# Nanobody mutations at a strand surface of an aldehyde-activating protein

A phenylalanine on a β-strand, lying against the nanobody's CDR3 loop, marked this site on an aldehyde-activating protein from Pseudomonadota. All structures were computed, so every effect on binding is a prediction rather than a measurement.

Target: MAFDGSCHCGAVSFTVDADLPTEAVSCNCSICRRNGALLAFFPATAFTLKGGDKLSTYTFNSHKIKHMFCQTCGVEPFAMANAPDGTEMRAINLRAVPASDLDALTLKHFDGASK

Starting nanobody (VHH): QVQLVESGGGLVQAGGSLRLSCAVSGRTSRSYPIGWFRQAPGKEREFVATIVSRYDLRLYADSVKGRFTISRDTAKNMVFLQMNSLKIEDTALYYCAVAESTLLLFLEEPEEYNYWGQGTQVTVSS

Backbone model:
């Protein structure tokens, strides 16, 4: 199974080779509280990107997480980070996934603000 | 529910090899992490390796990287841990565990795993 997502204007889109998530992380860190991202994590090998040249990258704090934003509409469809063992991961913003029923997600709340 | 049964433990000399097996029965998914943990007497349960076969994702603790290999035979519902170049420090009770979650976070943490086997003892002698 696979699911698709995009920014609002469509310039950036992606496919994840996975079943549609029923769980998500809600983080209270400074950027996530502002954009409301609901995150699900997958290895980079399951993720296929179109329109990557239309993204802007934002980093802060330790600069280890790359927040990817559409240059045109400002939506953050995903972020990039590494697992502790160095595995490249993609944090998918489920708000950018039209098939996701956001109100039905089981949320795991992560205290990112104290980090 | 998921049941897990480990086998293949035993006594082996330092520098030797051993292959552990975990038979998984009940509700399963290729998307669920299945991992190996170990516990020496008087110590906390320690992460060894985890596999998520859906993505061919394999994670290893730094202490075993390059020496241990985790693999899965989904058709037989089996997970294996090939342990090479064994050290005295690898002596422990080895557990197989399953996490019923697709979030793929904190896979090194025992608290993420819902189902556990009874363990198989590995003893490495000099």
């Amino acid at each position: 199974m696979a699911f698709d997502g995009s920014c609002h204007c469509g310039a950036v889109s992606f496919t994840v080779d996975a079943d549609l998530p029923t769980e998500a992380v809600s983080c209270n860190c400074s950027i996530c509280r502002r954009n409301g991202a609901l995150l699900a994590f997958f290895p980079a090998t399951a993720f296929t990107l179109k329109g990557g040249d239309k993204l802007s990258t934002y980093t802060f704090n330790s600069h280890k997480i790359k927040h990817m934003f559409c240059q045109t509409c400002g939506v953050e469809p995903f972020a990039m980070a590494n697992a502790p063992d160095g595995t490249e991961m993609r944090a998918i913003n489920l708000r950018a996934v039209p098939a996701s029923d956001l109100d039905a997600l089981t949320l795991k709340h992560f205290d990112g603000a104290s980090k | 529910q998921v049941q897990l049964v480990e086998s293949g433990g035993g006594l082996v000399q330092a520098g030797g090899s051993l292959r552990l097996s975990c038979a998984v029965s009940g509700r399963t998914s290729r998307s669920y992490p299945i991992g190996w943990f170990r516990q020496a007497p008087g110590k906390e349960r320690e992460f060894v390796a985890t596999i998520v076969s859906r993505y061919d994702l394999r994670l290893y603790a730094d202490s075993v990287k390059g020496r241990f290999t985790i693999s899965r035979d989904t058709a037989k519902n089996m997970v294996f841990l090939q342990m090479n170049s064994l050290k005295i420090e690898d002596t422990a009770l080895y557990y197989c565990a399953v996490a019923e979650s697709t979030l793929l976070l904190f896979l090194e943490e025992p608290e993420e795993y819902n189902y556990w086997g009874q363990g198989t003892q590995v003893t490495v002698s000099s």

Numbering runs sequentially along each chain, without an antibody scheme. The phenylalanine, target Phe41, began a hydrophobic stretch with Phe42 and Pro43, while target Asp17, Glu23, Asp85 and Lys108 offered charged partners. The starting nanobody was the first running best.

## Trial 1: arginine 54 to leucine, tyrosine 55 to phenylalanine, leucine 103 to phenylalanine

In CDR2, Arg54 formed a salt bridge with target Asp17 and hydrogen-bonded to the Met1 and Asp17 backbones, while Tyr55 lay against target Ala18, Phe42, Pro43 and Ala46. CDR3 Leu103 sat among target Glu23, Ala24, Val25 and Lys108. Predicted affinity decreased sharply, and no reliable complex emerged. Lost charge pairing or crowding at position 103 may have been responsible.

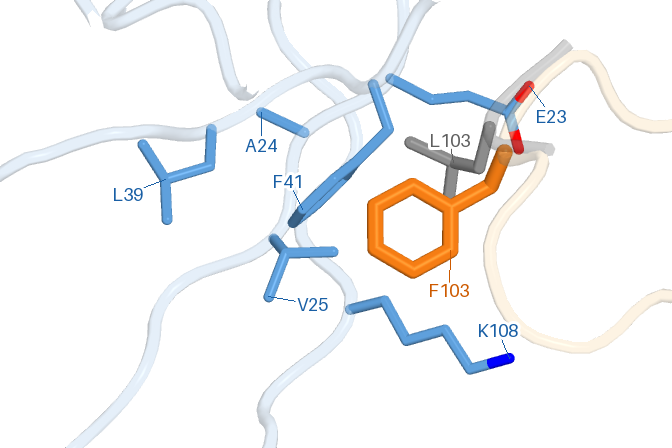
Leucine 103 to phenylalanine, overlaid on the earlier pose near target Glu23, Val25 and Phe41, with the old side chain gray, the new one orange and target residues blue. Dashes in these pictures mark polar contacts in a single prediction; the text goes by what most predictions agree on, which may be fewer bonds.

## Trial 2: leucine 104 to aspartate, leucine 105 to isoleucine, phenylalanine 106 to isoleucine

In CDR3, Leu104 grazed target Phe41 through Pro43 and Met89, Leu105 rested on target Phe41, and Phe106 met target Phe110. The combination was predicted to be severely damaging and left the nanobody's placement uncertain. A carboxylate beside hydrophobic residues was one plausible cost.

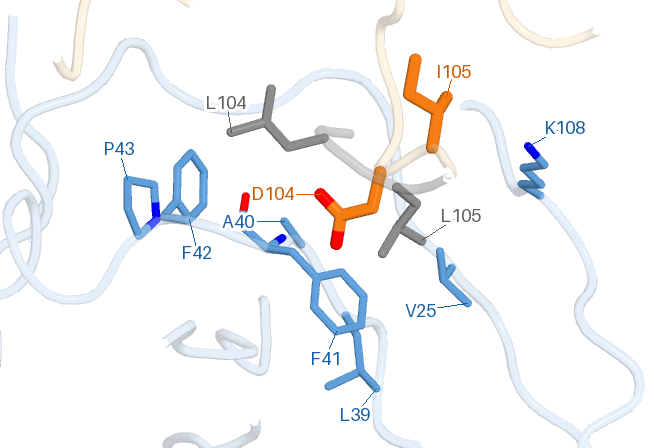
Leucine 104 to aspartate and leucine 105 to isoleucine, overlaid on the earlier pose near target Phe41, Phe42 and Pro43.

## Trial 3: arginine 54 to leucine, leucine 103 to glutamine, leucine 105 to isoleucine

Nanobody Arg54 had paired with target Asp17, and the leucines had covered the target strands around Val25 and Phe41. The modelled interface deteriorated greatly, with no dependable pose. Removing a salt bridge while making a nonpolar contact polar could explain this.

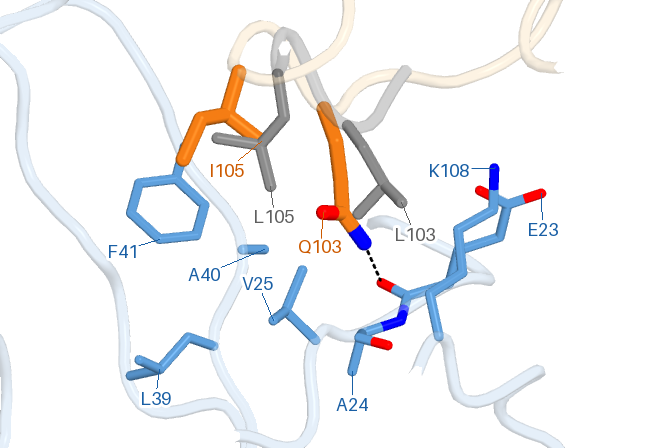
Leucine 103 to glutamine and leucine 105 to isoleucine beside target Val25, Phe41 and Lys108.

## Trial 4: leucine 57 to phenylalanine, threonine 102 to phenylalanine, leucine 104 to proline

CDR2 Leu57 touched target Thr87. In CDR3, Thr102 hydrogen-bonded to target Glu23 through its backbone and side chain, and Leu104 skimmed the target's Phe41 stretch. These mutations were expected to reduce affinity.

Nanobody Phe57 added target Pro43 and Met89, Phe102 reached target Phe42 and Pro43, and Pro104 met target Phe41 and Met89. However, position 102 lost its bonds to Glu23, and nanobody Leu103 left target Ala24 and Val25. The added packing apparently could not repay those losses.

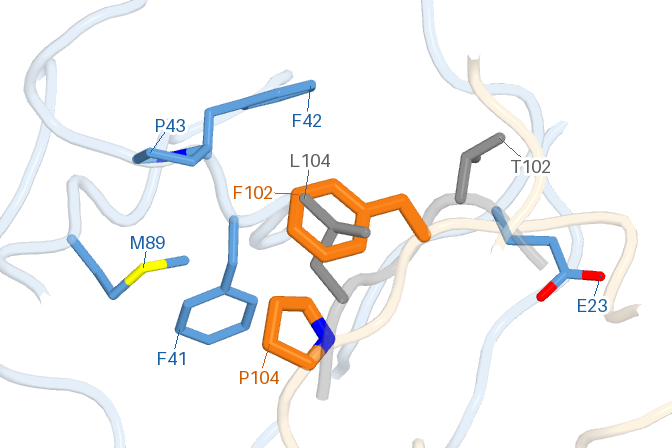
Threonine 102 to phenylalanine and leucine 104 to proline with target Glu23, Phe41, Phe42 and Met89.

## Trial 5: tyrosine 55 to phenylalanine

Nanobody Tyr55 contacted target Ala18, Phe42, Pro43 and Ala46. Removing its hydroxyl was predicted to be tolerated, with essentially no change, and the running best stayed as it was. Phenylalanine kept the same neighbours, suggesting that the ring did the work.

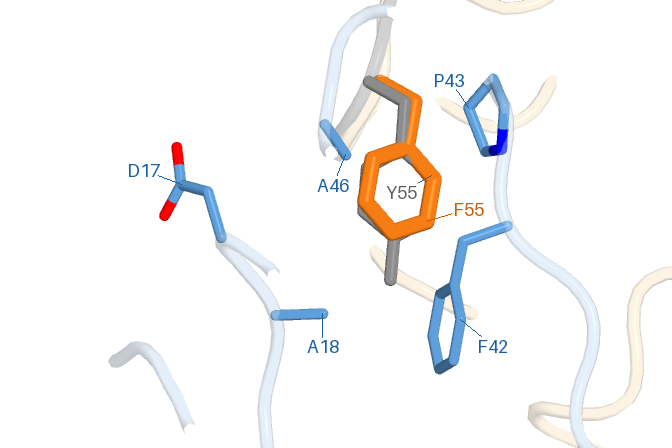
Tyrosine 55 to phenylalanine among target Ala18, Phe42, Pro43 and Ala46.

## Trial 6: tyrosine 55 to glutamine, leucine 59 to glycine, leucine 103 to histidine

Nanobody Tyr55 occupied that nonpolar patch, Leu59 in CDR2 leaned on target Asp85, and Leu103 covered target Val25. Predicted affinity decreased steeply, and the complex could not be modelled with confidence. Each mutation removed hydrophobic surface, so all may have contributed.

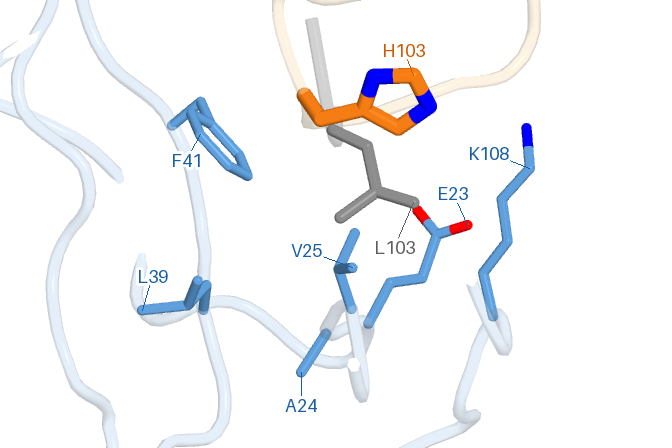
Leucine 103 to histidine, overlaid on the earlier pose near target Val25, Phe41 and Lys108.

## Trial 7: leucine 103 to lysine

Nanobody Leu103 lay against target Glu23 through Val25 and Lys108. This mutation alone was predicted to be highly damaging, and no trustworthy pose remained. Although target Glu23 offered an opposite charge, the spot probably suited a nonpolar side chain, and target Lys108 may have repelled the lysine.

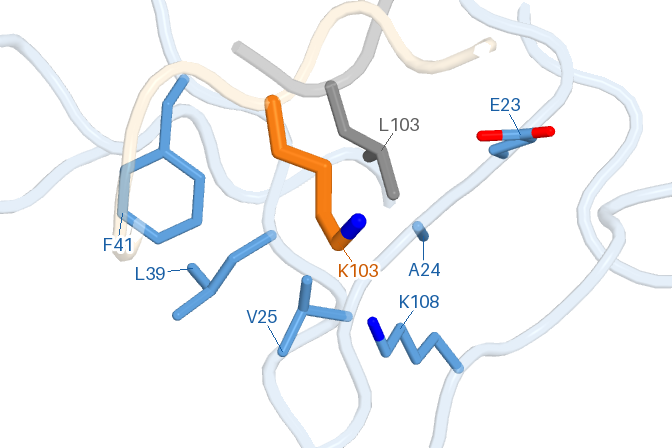
Leucine 103 to lysine beside target Glu23, Val25 and Lys108.

## Trial 8: leucine 57 to tryptophan

Nanobody Leu57 reached only target Thr87. With tryptophan the modelled interface improved, and this became the running best. Trp57 spread over target Pro43, Ala83, Thr87 and Met89 and hydrogen-bonded to Asp85 and Thr87. Indole combines a broad nonpolar face with an NH donor, which likely suited this hydrophobic patch with a polar rim.

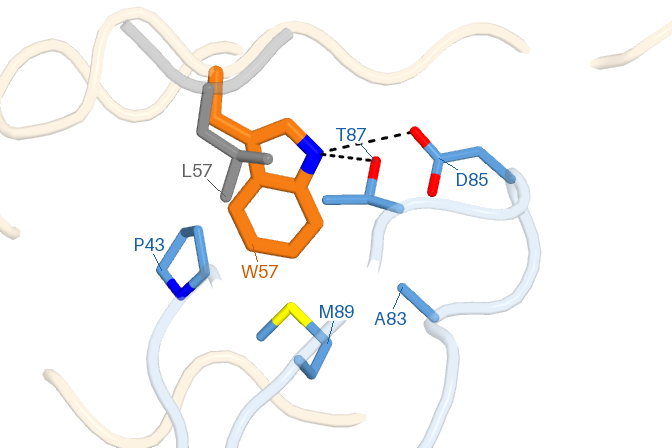
Leucine 57 to tryptophan among target Pro43, Ala83, Asp85, Thr87 and Met89.

## Trial 9: leucine 104 to asparagine, leucine 105 to isoleucine, glutamate 108 to glutamine

In CDR3, Leu104 brushed the target's Phe41 stretch, Leu105 now contacted target Val25 and Phe41, and Glu108 scarcely reached target Pro84. The set was predicted to be advantageous and was carried forward with Trp57.

Nanobody Asn104 lay against target Phe41 and hydrogen-bonded to its backbone. Ile105 kept the Phe41 contact, and Gln108 remained peripheral. The unchanged Leu103 gained contact with target Ala40 and a backbone-to-backbone hydrogen bond with Phe41. Closer pairing with this strand probably helped, though no mutation was isolated.

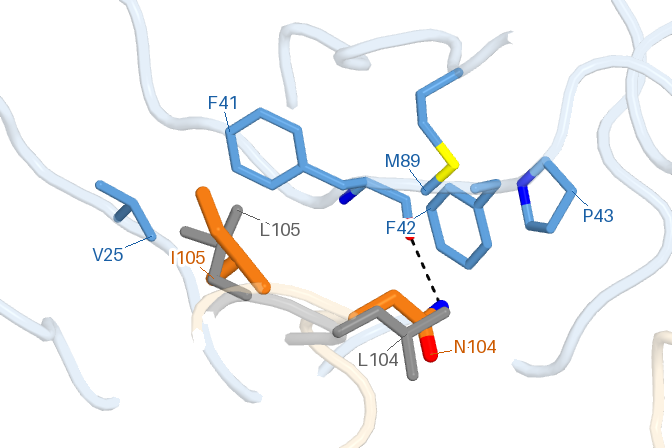
Leucine 104 to asparagine and leucine 105 to isoleucine near target Val25, Phe41 and Met89.

## Trial 10: arginine 54 to leucine, tryptophan 57 to leucine, leucine 103 to phenylalanine

Nanobody Arg54 now paired with target Asp17 and Asp19, Trp57 covered the target's Thr87 patch, and Leu103 adjoined target Val25 and Phe41. The mutations were expected to reduce affinity greatly and gave no credible complex. Losing both the salt bridges and the indole, while enlarging residue 103, likely weakened several anchors together.

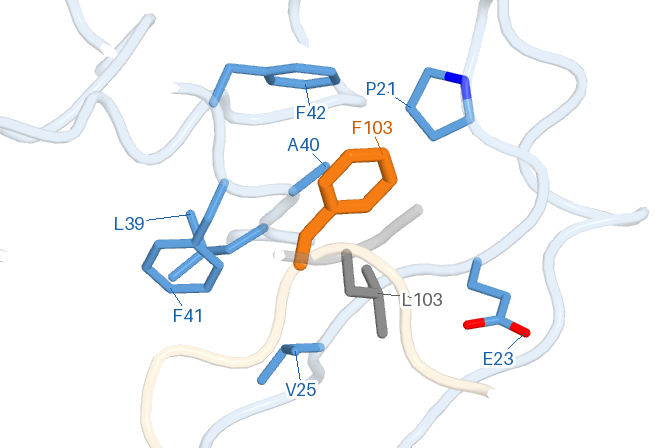
Leucine 103 to phenylalanine near target Pro21, Val25, Ala40 and Phe41.

## Trial 11: leucine 59 to arginine

Nanobody Leu59 rested against target Asp85. Predicted affinity decreased drastically, leaving no settled pose. A salt bridge might have seemed possible, and the earlier contacts did not explain the result.

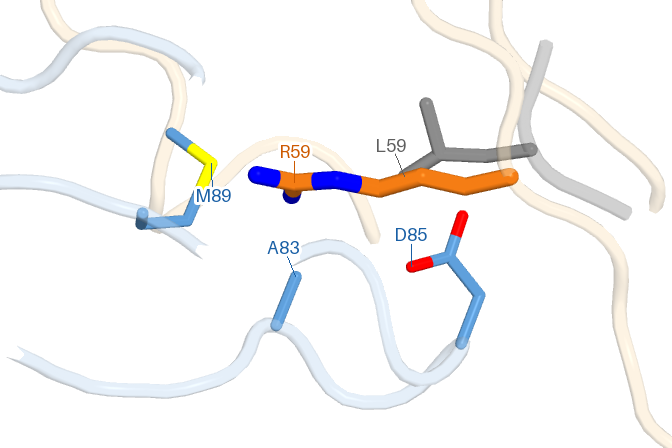
Leucine 59 to arginine beside target Ala83, Asp85 and Met89.

## Trial 12: tryptophan 57 to tyrosine, serine 101 to tyrosine, threonine 102 to asparagine

Nanobody Trp57 bonded to target Asp85 and Thr87, while Ser101 and the Thr102 backbone in CDR3 bonded to target Glu23. The modelled interface deteriorated badly, and its geometry became uncertain. A bulky ring at position 101 may have disrupted the Glu23 bonds, and tyrosine may have replaced the indole poorly.

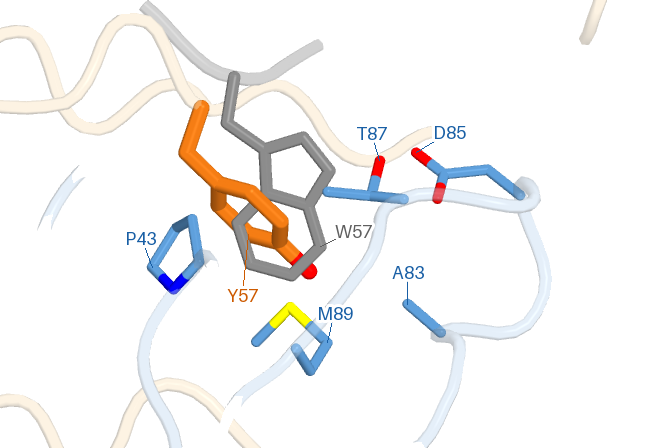
Tryptophan 57 to tyrosine among target Pro43, Asp85, Thr87 and Met89.

## Trial 13: tyrosine 55 to phenylalanine, leucine 59 to isoleucine, glutamine 108 to leucine

Nanobody Tyr55 by now touched only target Pro43 and Ala46, Leu59 met target Asp85, and Gln108 grazed target Pro84. Predicted affinity increased, and all three mutations entered the running best.

Phe55 regained target Ala18 and Phe42, Ile59 stayed on target Asp85, and Leu108 settled against target Pro84, although nanobody Arg54 lost target Ala18 and Asp19. Better nonpolar packing was the likely benefit. Phe55 alone had been neutral in the starting design, so the gain may have depended on its companions or the altered background.

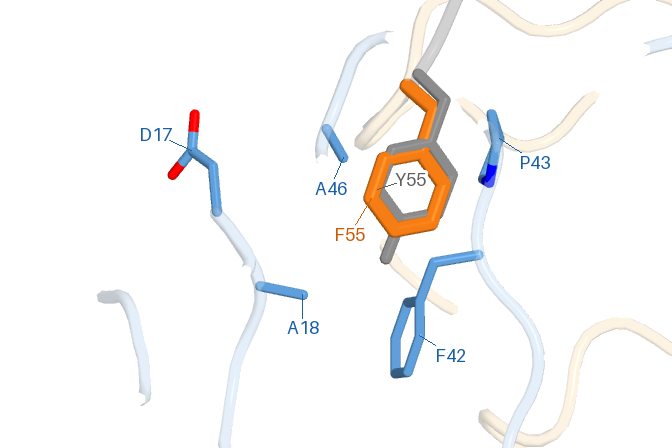
Tyrosine 55 to phenylalanine with target Ala18, Phe42, Pro43 and Ala46.

## Trial 14: serine 31 to aspartate, leucine 103 to phenylalanine, isoleucine 105 to leucine

CDR1 Ser31 lay just within reach of target Asp19, and CDR3 Leu103 and Ile105 engaged the target's Phe41 strand. Together the mutations were predicted to be very damaging, with no convincing placement. Leucine had been accommodated at position 105 before, so crowding by Phe103 or repulsion between the aspartates seemed likelier causes.

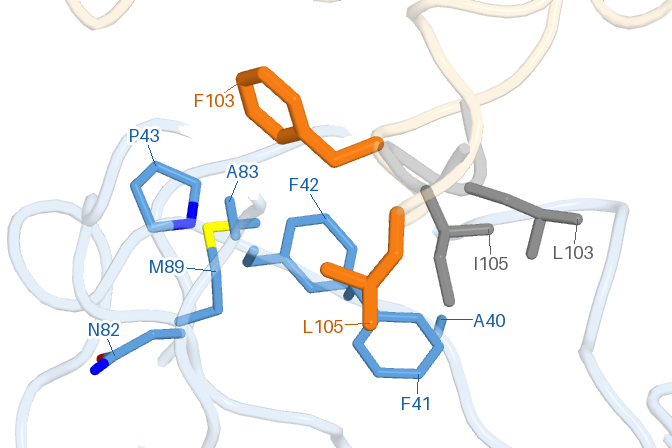
Leucine 103 to phenylalanine and isoleucine 105 to leucine near target Ala40, Phe41 and Met89.

## Trial 15: arginine 58 to proline

CDR2 Arg58 made only glancing contact with target Asp85. Proline was expected to reduce affinity severely, and the pose was unresolved. Proline restricts the backbone and lacks an amide hydrogen, so it may have distorted the segment carrying nanobody Trp57 and Ile59.

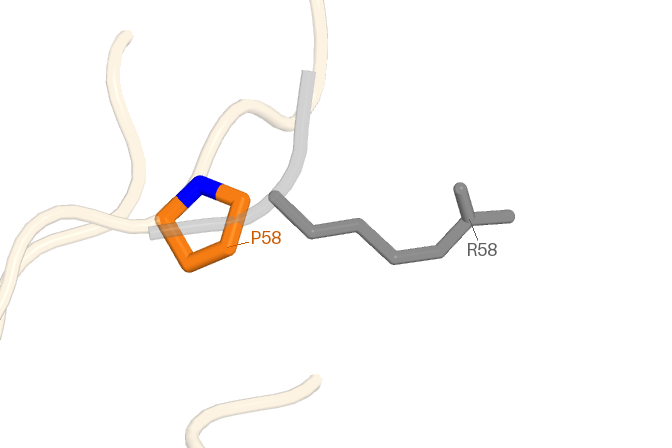
Arginine 58 to proline, with no target residue close enough to draw.

## Trial 16: glutamate 100 to asparagine, threonine 102 to methionine, phenylalanine 106 to methionine

In CDR3, Glu100 skimmed target Glu23, the Thr102 backbone bonded to it, and Phe106 lay on target Lys108 and Phe110. The modelled interface deteriorated sharply.

Met102 moved to target Phe41 and Phe42, Met106 moved to target Pro84, and Asn100 stayed marginal. CDR1 gained bonds to target Asp19, but nanobody Phe55 lost target Ala18 and Phe42, and Ile59 lost target Asp85. The nanobody seemed to have shifted, trading established contacts for poorer ones.

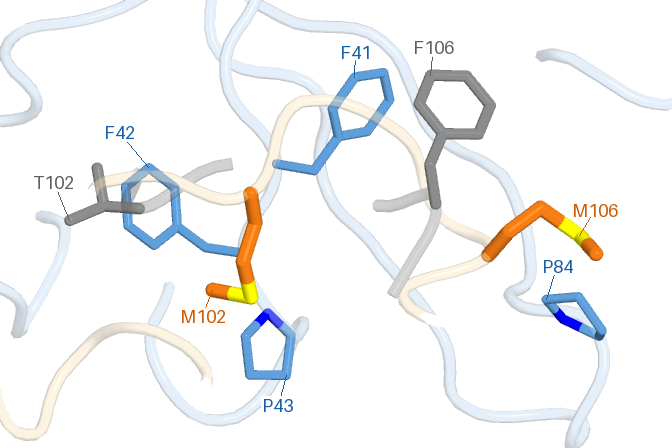
Threonine 102 to methionine and phenylalanine 106 to methionine near target Phe41, Phe42 and Pro84, with the old nanobody overlaid on the new pose.

## Trial 17: glutamate 100 to alanine

Nanobody Glu100 hardly contacted target Glu23. Predicted affinity decreased with alanine. Ala100 was equally peripheral, but nanobody Thr102 lost its backbone bond to Glu23, suggesting that the glutamate had helped shape CDR3.

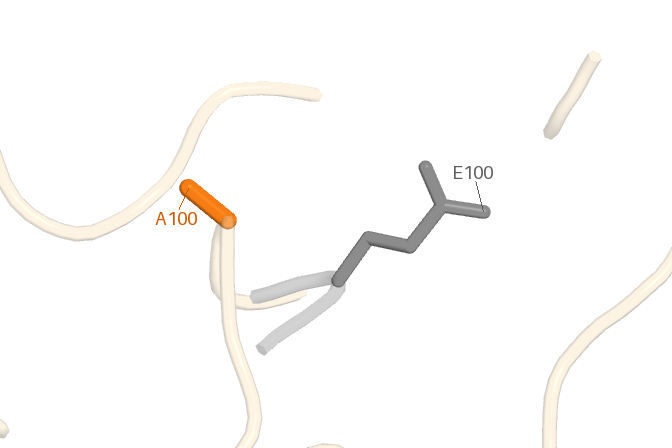
Glutamate 100 to alanine, with no target residue near enough to show.

## The final design and the target's preferences

The overall best was the design from trial 13, which had a confidently modelled interface and far higher predicted affinity than the start. It carried tyrosine 55 to phenylalanine, leucine 57 to tryptophan, leucine 59 to isoleucine, leucine 104 to asparagine, leucine 105 to isoleucine and glutamate 108 to leucine.

Final nanobody: QVQLVESGGGLVQAGGSLRLSCAVSGRTSRSYPIGWFRQAPGKEREFVATIVSRFDWRIYADSVKGRFTISRDTAKNMVFLQMNSLKIEDTALYYCAVAESTLNIFLLEPEEYNYWGQGTQVTVSS

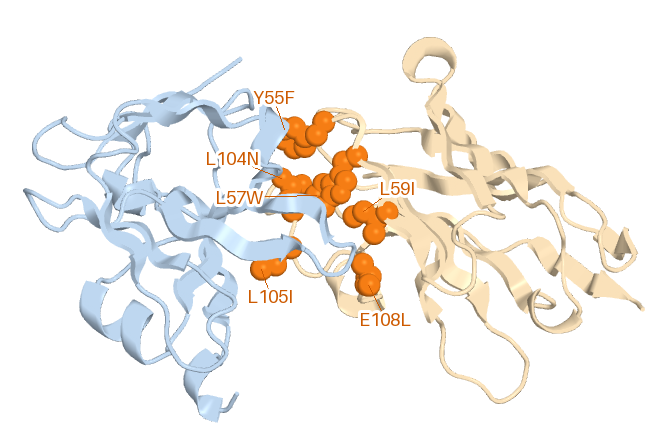
The final complex, with the target pale blue, the nanobody pale orange and side chains differing from the start as orange spheres.

In CDR2, the predictions favored an aromatic ring at position 55 against target Phe42 and Pro43, tryptophan at 57 across target Thr87 and Met89, and a branched nonpolar residue at 59. Arg54 remained paired with target Asp17, though its contribution was never tested alone.

In CDR3, they favored keeping Ser101 and Thr102 bonded to target Glu23, leucine at 103 beside target Val25, and Phe106 against target Phe110. Asn104 and Ile105 along target Phe41, and Leu108 on target Pro84, were favored within combinations. Nanobody Glu112, never varied, kept its salt bridge to target Lys108.

The clearest things to avoid were lysine at 103, arginine at 59, proline at 58 and alanine at 100. Every combination that replaced Leu103 was also strongly disfavored. Overall, the predictions favored fitted nonpolar packing and hydrogen bonds to the Phe41 strand over new positive charges beside the target's acidic residues.